Substitutions in a nanobody against a Methanoregulaceae acylphosphatase

The target is an acylphosphatase from Methanoregulaceae.

Target sequence: MKKVLVRVRGRVQGVGFRYFVRDAAMIHGVTGWVKNNPDGSVSVAASGEEGILRDFLQDLWAKDDPIIRVNAMHTEWHDADNPGEGFEIRR

Starting nanobody, numbered sequentially rather than by an antibody scheme: EVQLVESGGGLVQPGGSLRLSCAASGFTFSDYKMSWVRQAPGKGLEWIGRIESDGSASYNPSLKSLVTISRDNSKNTLYLQMNSLRAEDTATYYCAKPPGPDSSGSSSGPSRIYWGQGTTVTVSS

The predicted pose of the binder on its target:
Amino acid sequence: MKKVLVRVRGRVQGVGFRYFVRDAAMIHGVTGWVKNNPDGSVSVAASGEEGILRDFLQDLWAKDDPIIRVNAMHTEWHDADNPGEGFEIRR
Amino acid sequence: EVQLVESGGGLVQPGGSLRLSCAASGFTFSDYKMSWVRQAPGKGLEWIGRIESDGSASYNPSLKSLVTISRDNSKNTLYLQMNSLRAEDTATYYCAKPPGPDSSGSSSGPSRIYWGQGTTVTVSS
Repeated sequence: MKKVLVRVRGRVQGVGFRYFVRDAAMIHGVTGWVKNNPDGSVSVAASGEEGILRDFLQDLWAKDDPIIRVNAMHTEWHDADNPGEGFEIRR
Repeated sequence: EVQLVESGGGLVQPGGSLRLSCAASGFTFSDYKMSWVRQAPGKGLEWIGRIESDGSASYNPSLKSLVTISRDNSKNTLYLQMNSLRAEDTATYYCAKPPGPDSSGSSSGPSRIYWGQGTTVTVSS
């Protein structure tokens, strides 16, 4: 069981990215949250098995999306004891 | 054109069983993980499970004893078997396709997440 903390930069606010992140988390069974930051970046916290989290992180690049554009992603990995429940969009 | 069409929903009595199907087209089904998700009335989405291209499955621990996910790659069809159904299992059930294929390194970039229209299961006397 792992946890990742992710900071995503690019055209990621006001373009549906947080909803895309929630949907990706939901289809992989990842728990956590996503929020916009004041500086224009987006923060994501996600918990799950490492292989699932790696699939999830690859999806976050949103390649070939006509509106969302991810330019950079900074990821920190941690051990975790227990996942939370669900995946929420924080405002 | 990616299409996912769920079927098999309906009215079922408590304690009953039901098998849902998801017919997939417009992509190489055998290359993709697939997921089942449900939404009970007035509630958020709840993850049921995910099946790998090779047929191995992972489940929501809360539902593991009640559900089995399988796939038939020759028919491009995903299945959800549900047993011992209760009123709390009343929901719309969706299949979903992730953006990228199961194998890493595919030359295709990630596509969009695709959801089916859903099929409704009602568990009631």

All structures and binding effects described here are computed predictions, not measurements.

1. What does P110G, in the binder's CDR3, do to binding? Prediction: the substitution is neutral. Pro110 only grazes target Asp64, and Gly110 makes similarly faint contact with target Lys63. Exchanging a rigid residue for a flexible one seems to matter little at this edge of the interface. The starting design remains the parent, the best design so far, on which the next candidate is built.

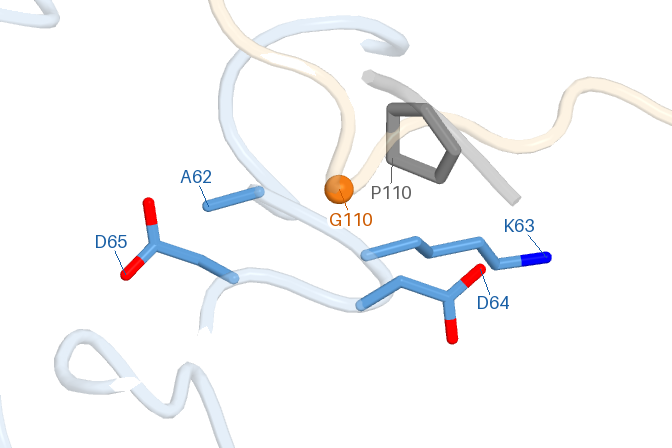
P110G near target Lys63 and Asp64, with the old binder laid onto the new pose, the old side chain in gray, the new residue in orange and the target's residues in blue. These views use one predicted model apiece and draw its polar contacts as dashes; the text follows the consensus of the predictions, so the two can differ.

2. How does the CDR3 pair P99E+P110I fare? Prediction: computed binding goes down, and the parent stays. Binder Pro99 rests against target Phe20 and Asp59. Glu99 gives up the aromatic contact and brings a negative charge close to Asp59, while Ile110 finds no lasting partner. Charge repulsion and lost nonpolar contact are plausible causes, though the two substitutions are not tested apart.

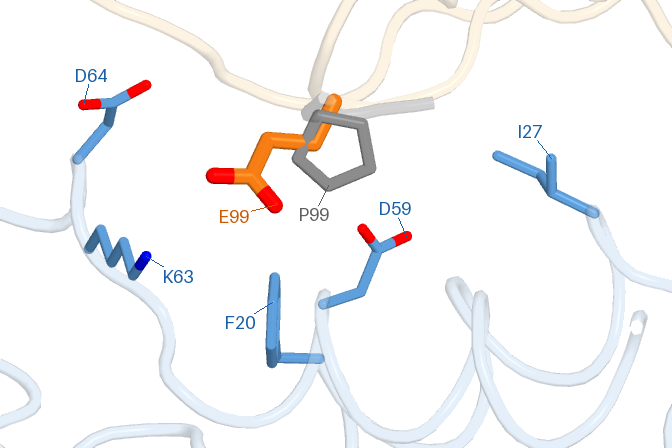
P99E with target Phe20, Ile27, Asp59, Lys63 and Asp64.

3. What follows from R50I+I113L, in CDR2 and CDR3? Prediction: the candidate binds worse and is set aside. Binder Arg50 hydrogen-bonds to target His28, lies against Ile52 and forms a salt bridge with Asp55, whereas the shorter, uncharged Ile50 touches only His28. Binder Ile113 contacts target Phe20, Asp23, Ala24 and Ile27, and Leu113 loses Phe20. Binder Trp47 also stops packing against target Ile27. Either substitution could be responsible.

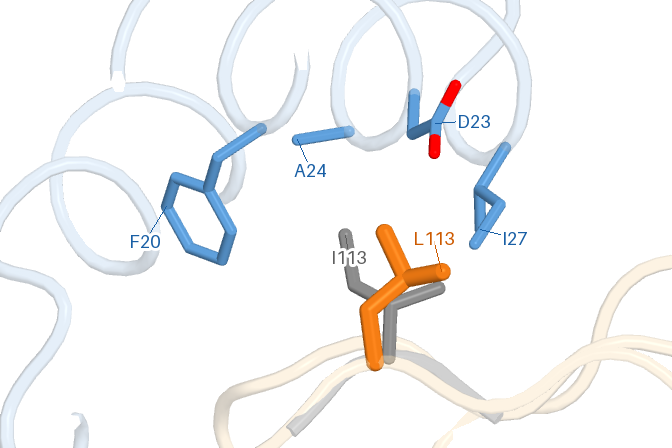
I113L with target Phe20, Asp23, Ala24 and Ile27.

4. Does G109N, in CDR3, change anything? Prediction: binding stays about level, so the parent is kept. Gly109 brushes target Asp64, and Asn109 has no consistent contact. Nearby, binder Ser111 settles against target Lys63 and hydrogen-bonds to its backbone, which shows that an added contact need not bring a computed gain.

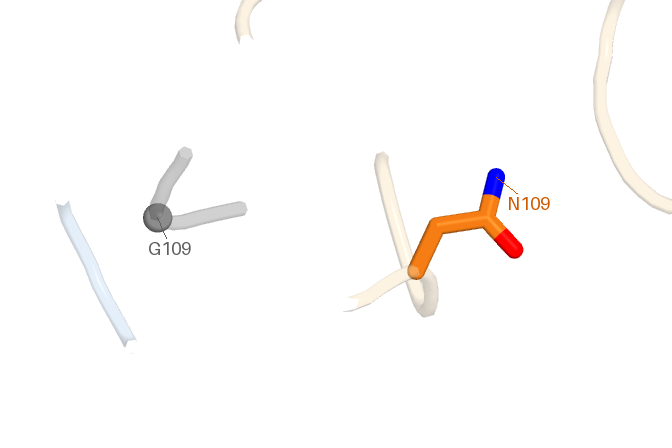
G109N, with the old binder laid onto the new pose and no target residue close enough to draw.

5. What is the effect of E52K+S104G, in CDR2 and CDR3? Prediction: the pair is beneficial, and this candidate becomes the parent. Neither position holds a stable contact with the target, before or after. Elsewhere, binder Trp47 gains contact with target Ile52 and binder Ser111 hydrogen-bonds to the backbone of target Lys63, while binder Arg50 loses its hydrogen bond to target His28. Lysine may suit this acidic site better than glutamate, or glycine may let CDR3 settle differently, but the contacts establish neither explanation.

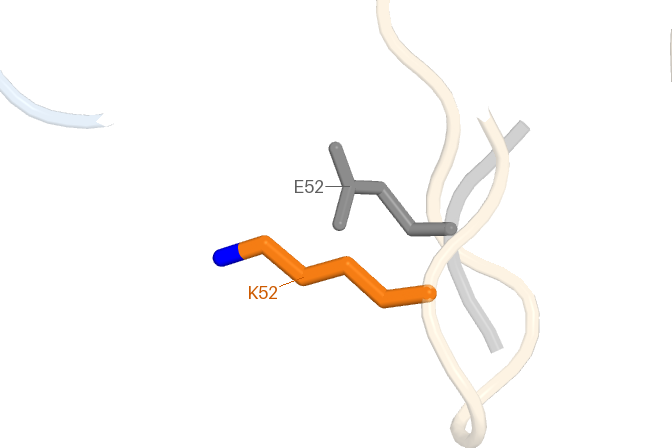
E52K, with no target residue close enough to draw.

6. How does the new parent respond to S103T, in CDR3? Prediction: the change is neutral and is not carried forward. Neither serine nor threonine engages the target here, so the extra methyl group presumably has nothing to act on. Binder Arg50 regains contact with target Ile52, to no evident effect.

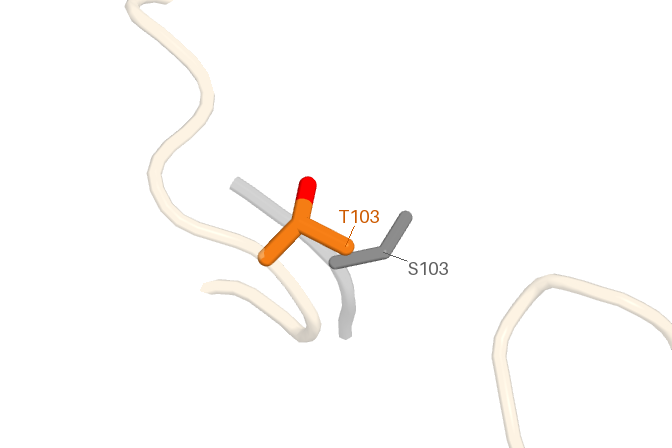
S103T, with no target residue near enough to be shown.

7. What happens with R50K, in CDR2? Prediction: computed binding drops, so Arg50 stays. Both arginine and lysine form a salt bridge with target Asp55, and the contacts alone do not explain the difference. Arginine's longer reach and flat guanidinium group may offer a better geometry. Positive charge alone appears insufficient at this position.

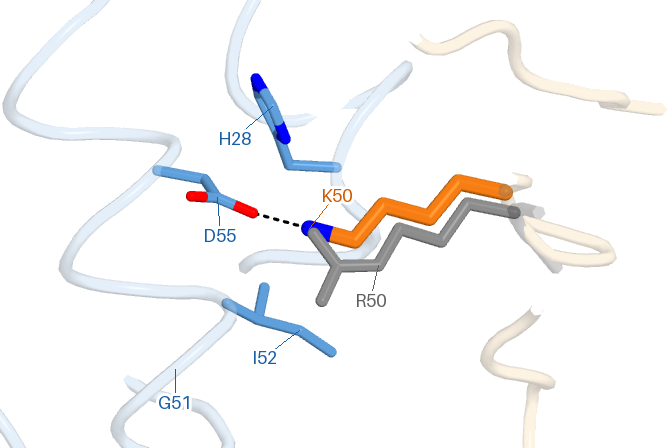
R50K with target His28, Gly51, Ile52 and Asp55.

8. How does S35T, in CDR1, compare with the parent? Prediction: it is deleterious, and Ser35 is retained. Like serine, Thr35 touches target Ile27 and hydrogen-bonds to its backbone, but binder Trp47 loses contact with target Ile52. The added methyl group may crowd a close fit and shift the neighboring surfaces.

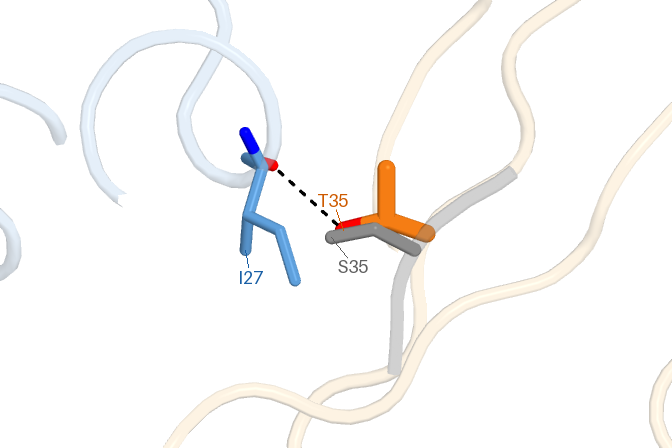
S35T with target Ile27.

9. What comes of S35G+K97I, in CDR1 and CDR3? Prediction: the candidate binds far worse and is discarded. In the parent, Ser35 hydrogen-bonds to the backbone of target Ile27, which binder Lys97 only skims. The altered nanobody cannot be placed reliably on the target, so its contacts are unknown. Glycine lacks the hydroxyl for that bond, and Ile97 could disturb the base of CDR3, but their effects cannot be separated.

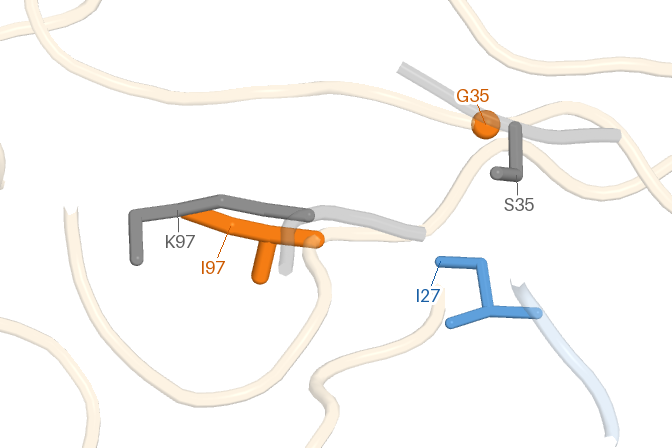
S35G+K97I with target Ile27.

10. And S35F+P98S, in the same two loops? Prediction: computed binding falls, leaving the parent in place. Phe35 lies against target Ile27 and His28 but cannot make serine's hydrogen bond. Ser98, like Pro98, is in only faint contact with target Ile27 and Asp59. Binder Ser111 gains contact with target Ala62, while binder Lys33 loses its salt bridge to target Asp55 and binder Ala96 loses contact with target Ile27. The results so far fit a preference for a small hydroxyl side chain at position 35, although only S35T tests that position alone.

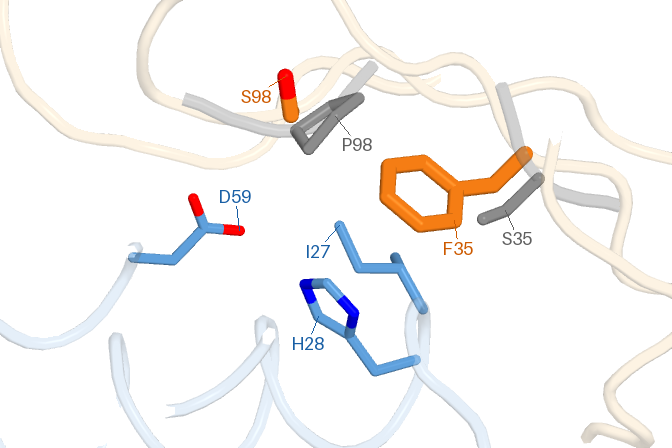
S35F+P98S with target Ile27, His28 and Asp59.

11. What does R50G+I113L do in CDR2 and CDR3? Prediction: the pair is deleterious and is not adopted. Gly50 has no side chain to pair with target Asp55. Binder Lys33 also lets go of Asp55, and binder Trp47 no longer packs against target Ile27. New contacts, from binder Pro98 to target Ile27 and from the backbone of binder Gly100 to target Asp59, do not compensate. Because Leu113 keeps all of isoleucine's partners this time, suspicion falls on the loss of Arg50, though leucine is never tested alone.

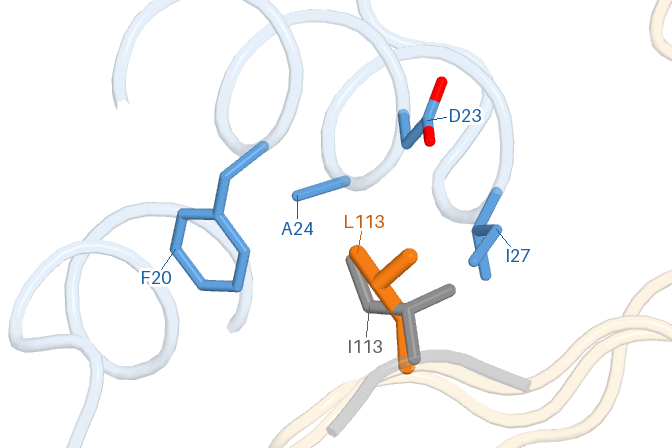
I113L with target Phe20, Asp23, Ala24 and Ile27.

12. How does A96I, at the start of CDR3, turn out? Prediction: it binds worse, so Ala96 remains. Both side chains touch target Ile27, but with the larger one, binder Ser35 no longer packs against that residue. Binder Lys33 moves its salt bridge from target Asp55 to Asp59 and meets His28, and binder Arg50 meets target Ile52. A reasonable reading is that the space around Ile27 has little room for extra bulk.

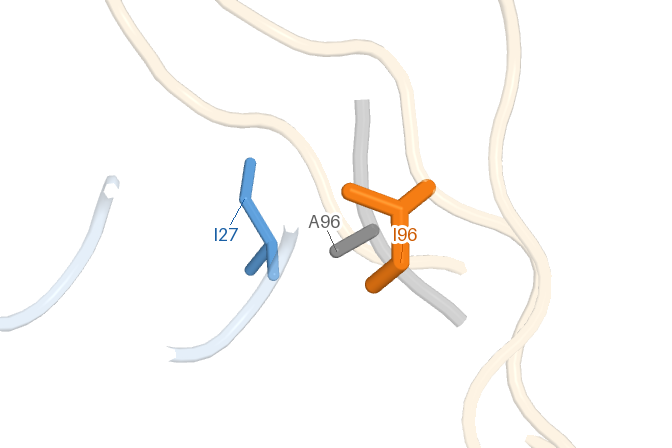
A96I with target Ile27.

13. What about P98A, a little further along CDR3? Prediction: computed binding goes up, and Ala98 joins the parent. Alanine, like proline, only grazes target Ile27 and Asp59. Binder Lys33 trades its salt bridge with target Asp55 for one with Asp59 and touches His28. Binder Ser58 reaches target Ile52, and binder Ala96 loses contact with target Ile27. Removing the proline ring may let the loop relax. The same Lys33 switch accompanies the deleterious A96I, so it is unlikely to be the whole explanation.

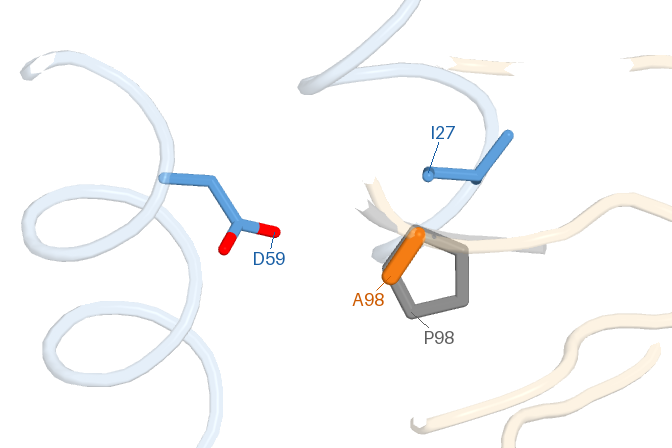
P98A with target Ile27 and Asp59.

14. Where does R50M+A98W, in CDR2 and CDR3, lead? Prediction: it is strongly deleterious, and the parent stands. No dependable arrangement of the complex emerges, leaving no new contacts to inspect. Methionine cannot replace the salt bridge from Arg50 to target Asp55, and tryptophan may be too large for the place Ala98 occupies near target Ile27 and Asp59. Either or both could account for the result.

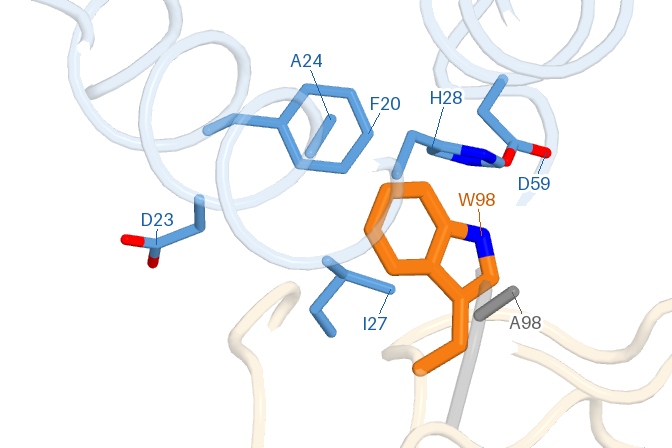
A98W with target Phe20, Asp23, Ala24, Ile27, His28 and Asp59.

15. How does K33S, in CDR1, affect the complex? Prediction: computed binding goes down sharply, and Lys33 is kept. In the parent, this lysine lies along target His28 and Asp55 and forms a salt bridge with Asp59. Serine, short and uncharged, maintains none of these contacts. Binder Ser58 also leaves target Ile52, and binder Ser111 loses a hydrogen bond to the backbone of target Asp64. A long, positive side chain here probably helps anchor the nanobody over the target's acidic residues.

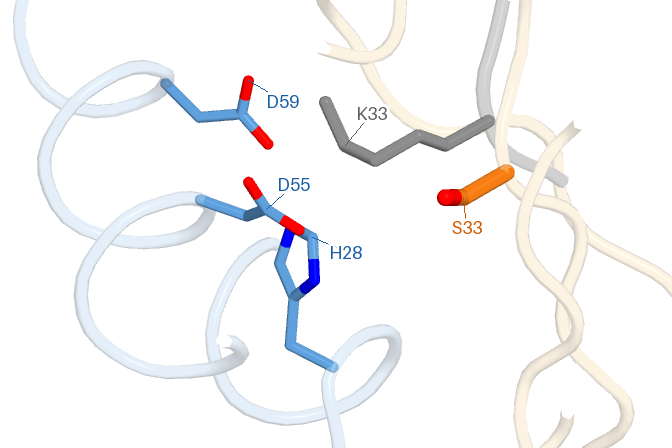
K33S with target His28, Asp55 and Asp59.

16. What results from S58D, in CDR2? Prediction: the candidate binds better and becomes the parent. Asp58 sits against target Ile52, as serine does. Binder Arg50 recovers its hydrogen bond to target His28, while binder Lys33 loses both its contact with His28 and its salt bridge to target Asp59. Aspartate might help orient the nearby Arg50, but its own contact with the target does not explain the gain.

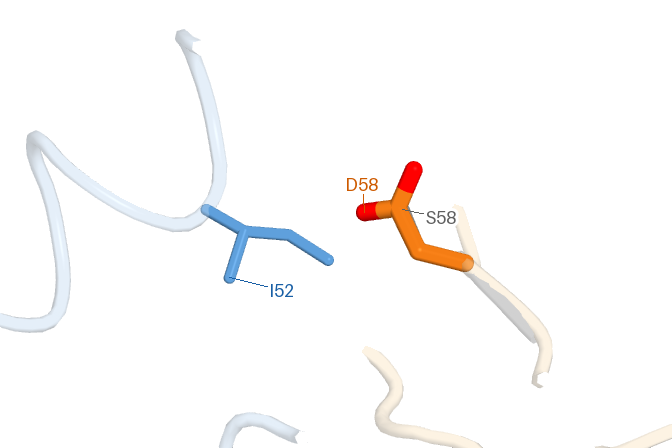
S58D with target Ile52.

The best design overall carries E52K+S58D+P98A+S104G. It is predicted to bind far better than the starting nanobody, and its interface is modelled with confidence.

Final sequence: EVQLVESGGGLVQPGGSLRLSCAASGFTFSDYKMSWVRQAPGKGLEWIGRIKSDGSADYNPSLKSLVTISRDNSKNTLYLQMNSLRAEDTATYYCAKAPGPDSGGSSSGPSRIYWGQGTTVTVSS

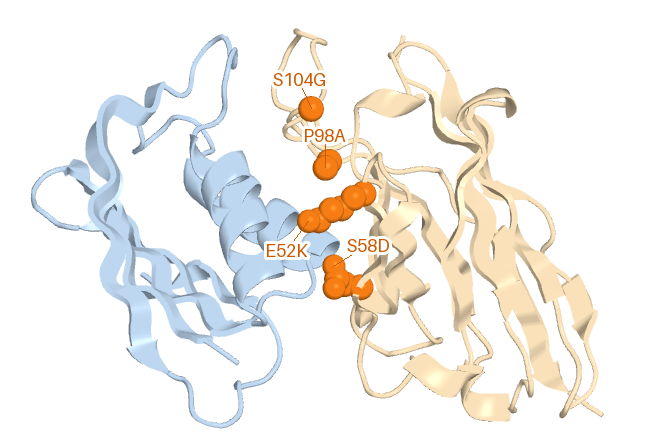
The whole final complex, with the target in pale blue, the binder in pale orange and the side chains that differ from the start as orange spheres.

The predictions favor a binder that fits closely around target Ile27 and its helical neighbors. Binder Ser35 and Trp47 both touch Ile27 and hydrogen-bond to its backbone, with Trp47 extending to target His28, Gly29 and Ile52. The binder's nonpolar Val37, Leu45 and Trp115 cover target Met26, although no candidate varies these framework residues or Trp47. In CDR3, Ile113 spans target Phe20, Asp23, Ala24 and Ile27, and Pro99 meets target Phe20 and Asp59. Among the residues tried, the small serine at binder position 35 and alanine at 96 do best.

Beside this patch, the predictions favor long, positive binder side chains facing target Asp55: lysine at 33 and specifically arginine at 50. The computed gains come from binder positions with little or no direct contact, namely Ala98, Asp58, and Lys52 together with Gly104. The predictions argue against adding bulk at 35 or 96 and against replacing Lys33 or Arg50. Less directly, because these substitutions come in pairs, they also discourage glycine at 35, a large aromatic residue at 98, and a negative charge at 99 next to target Asp59.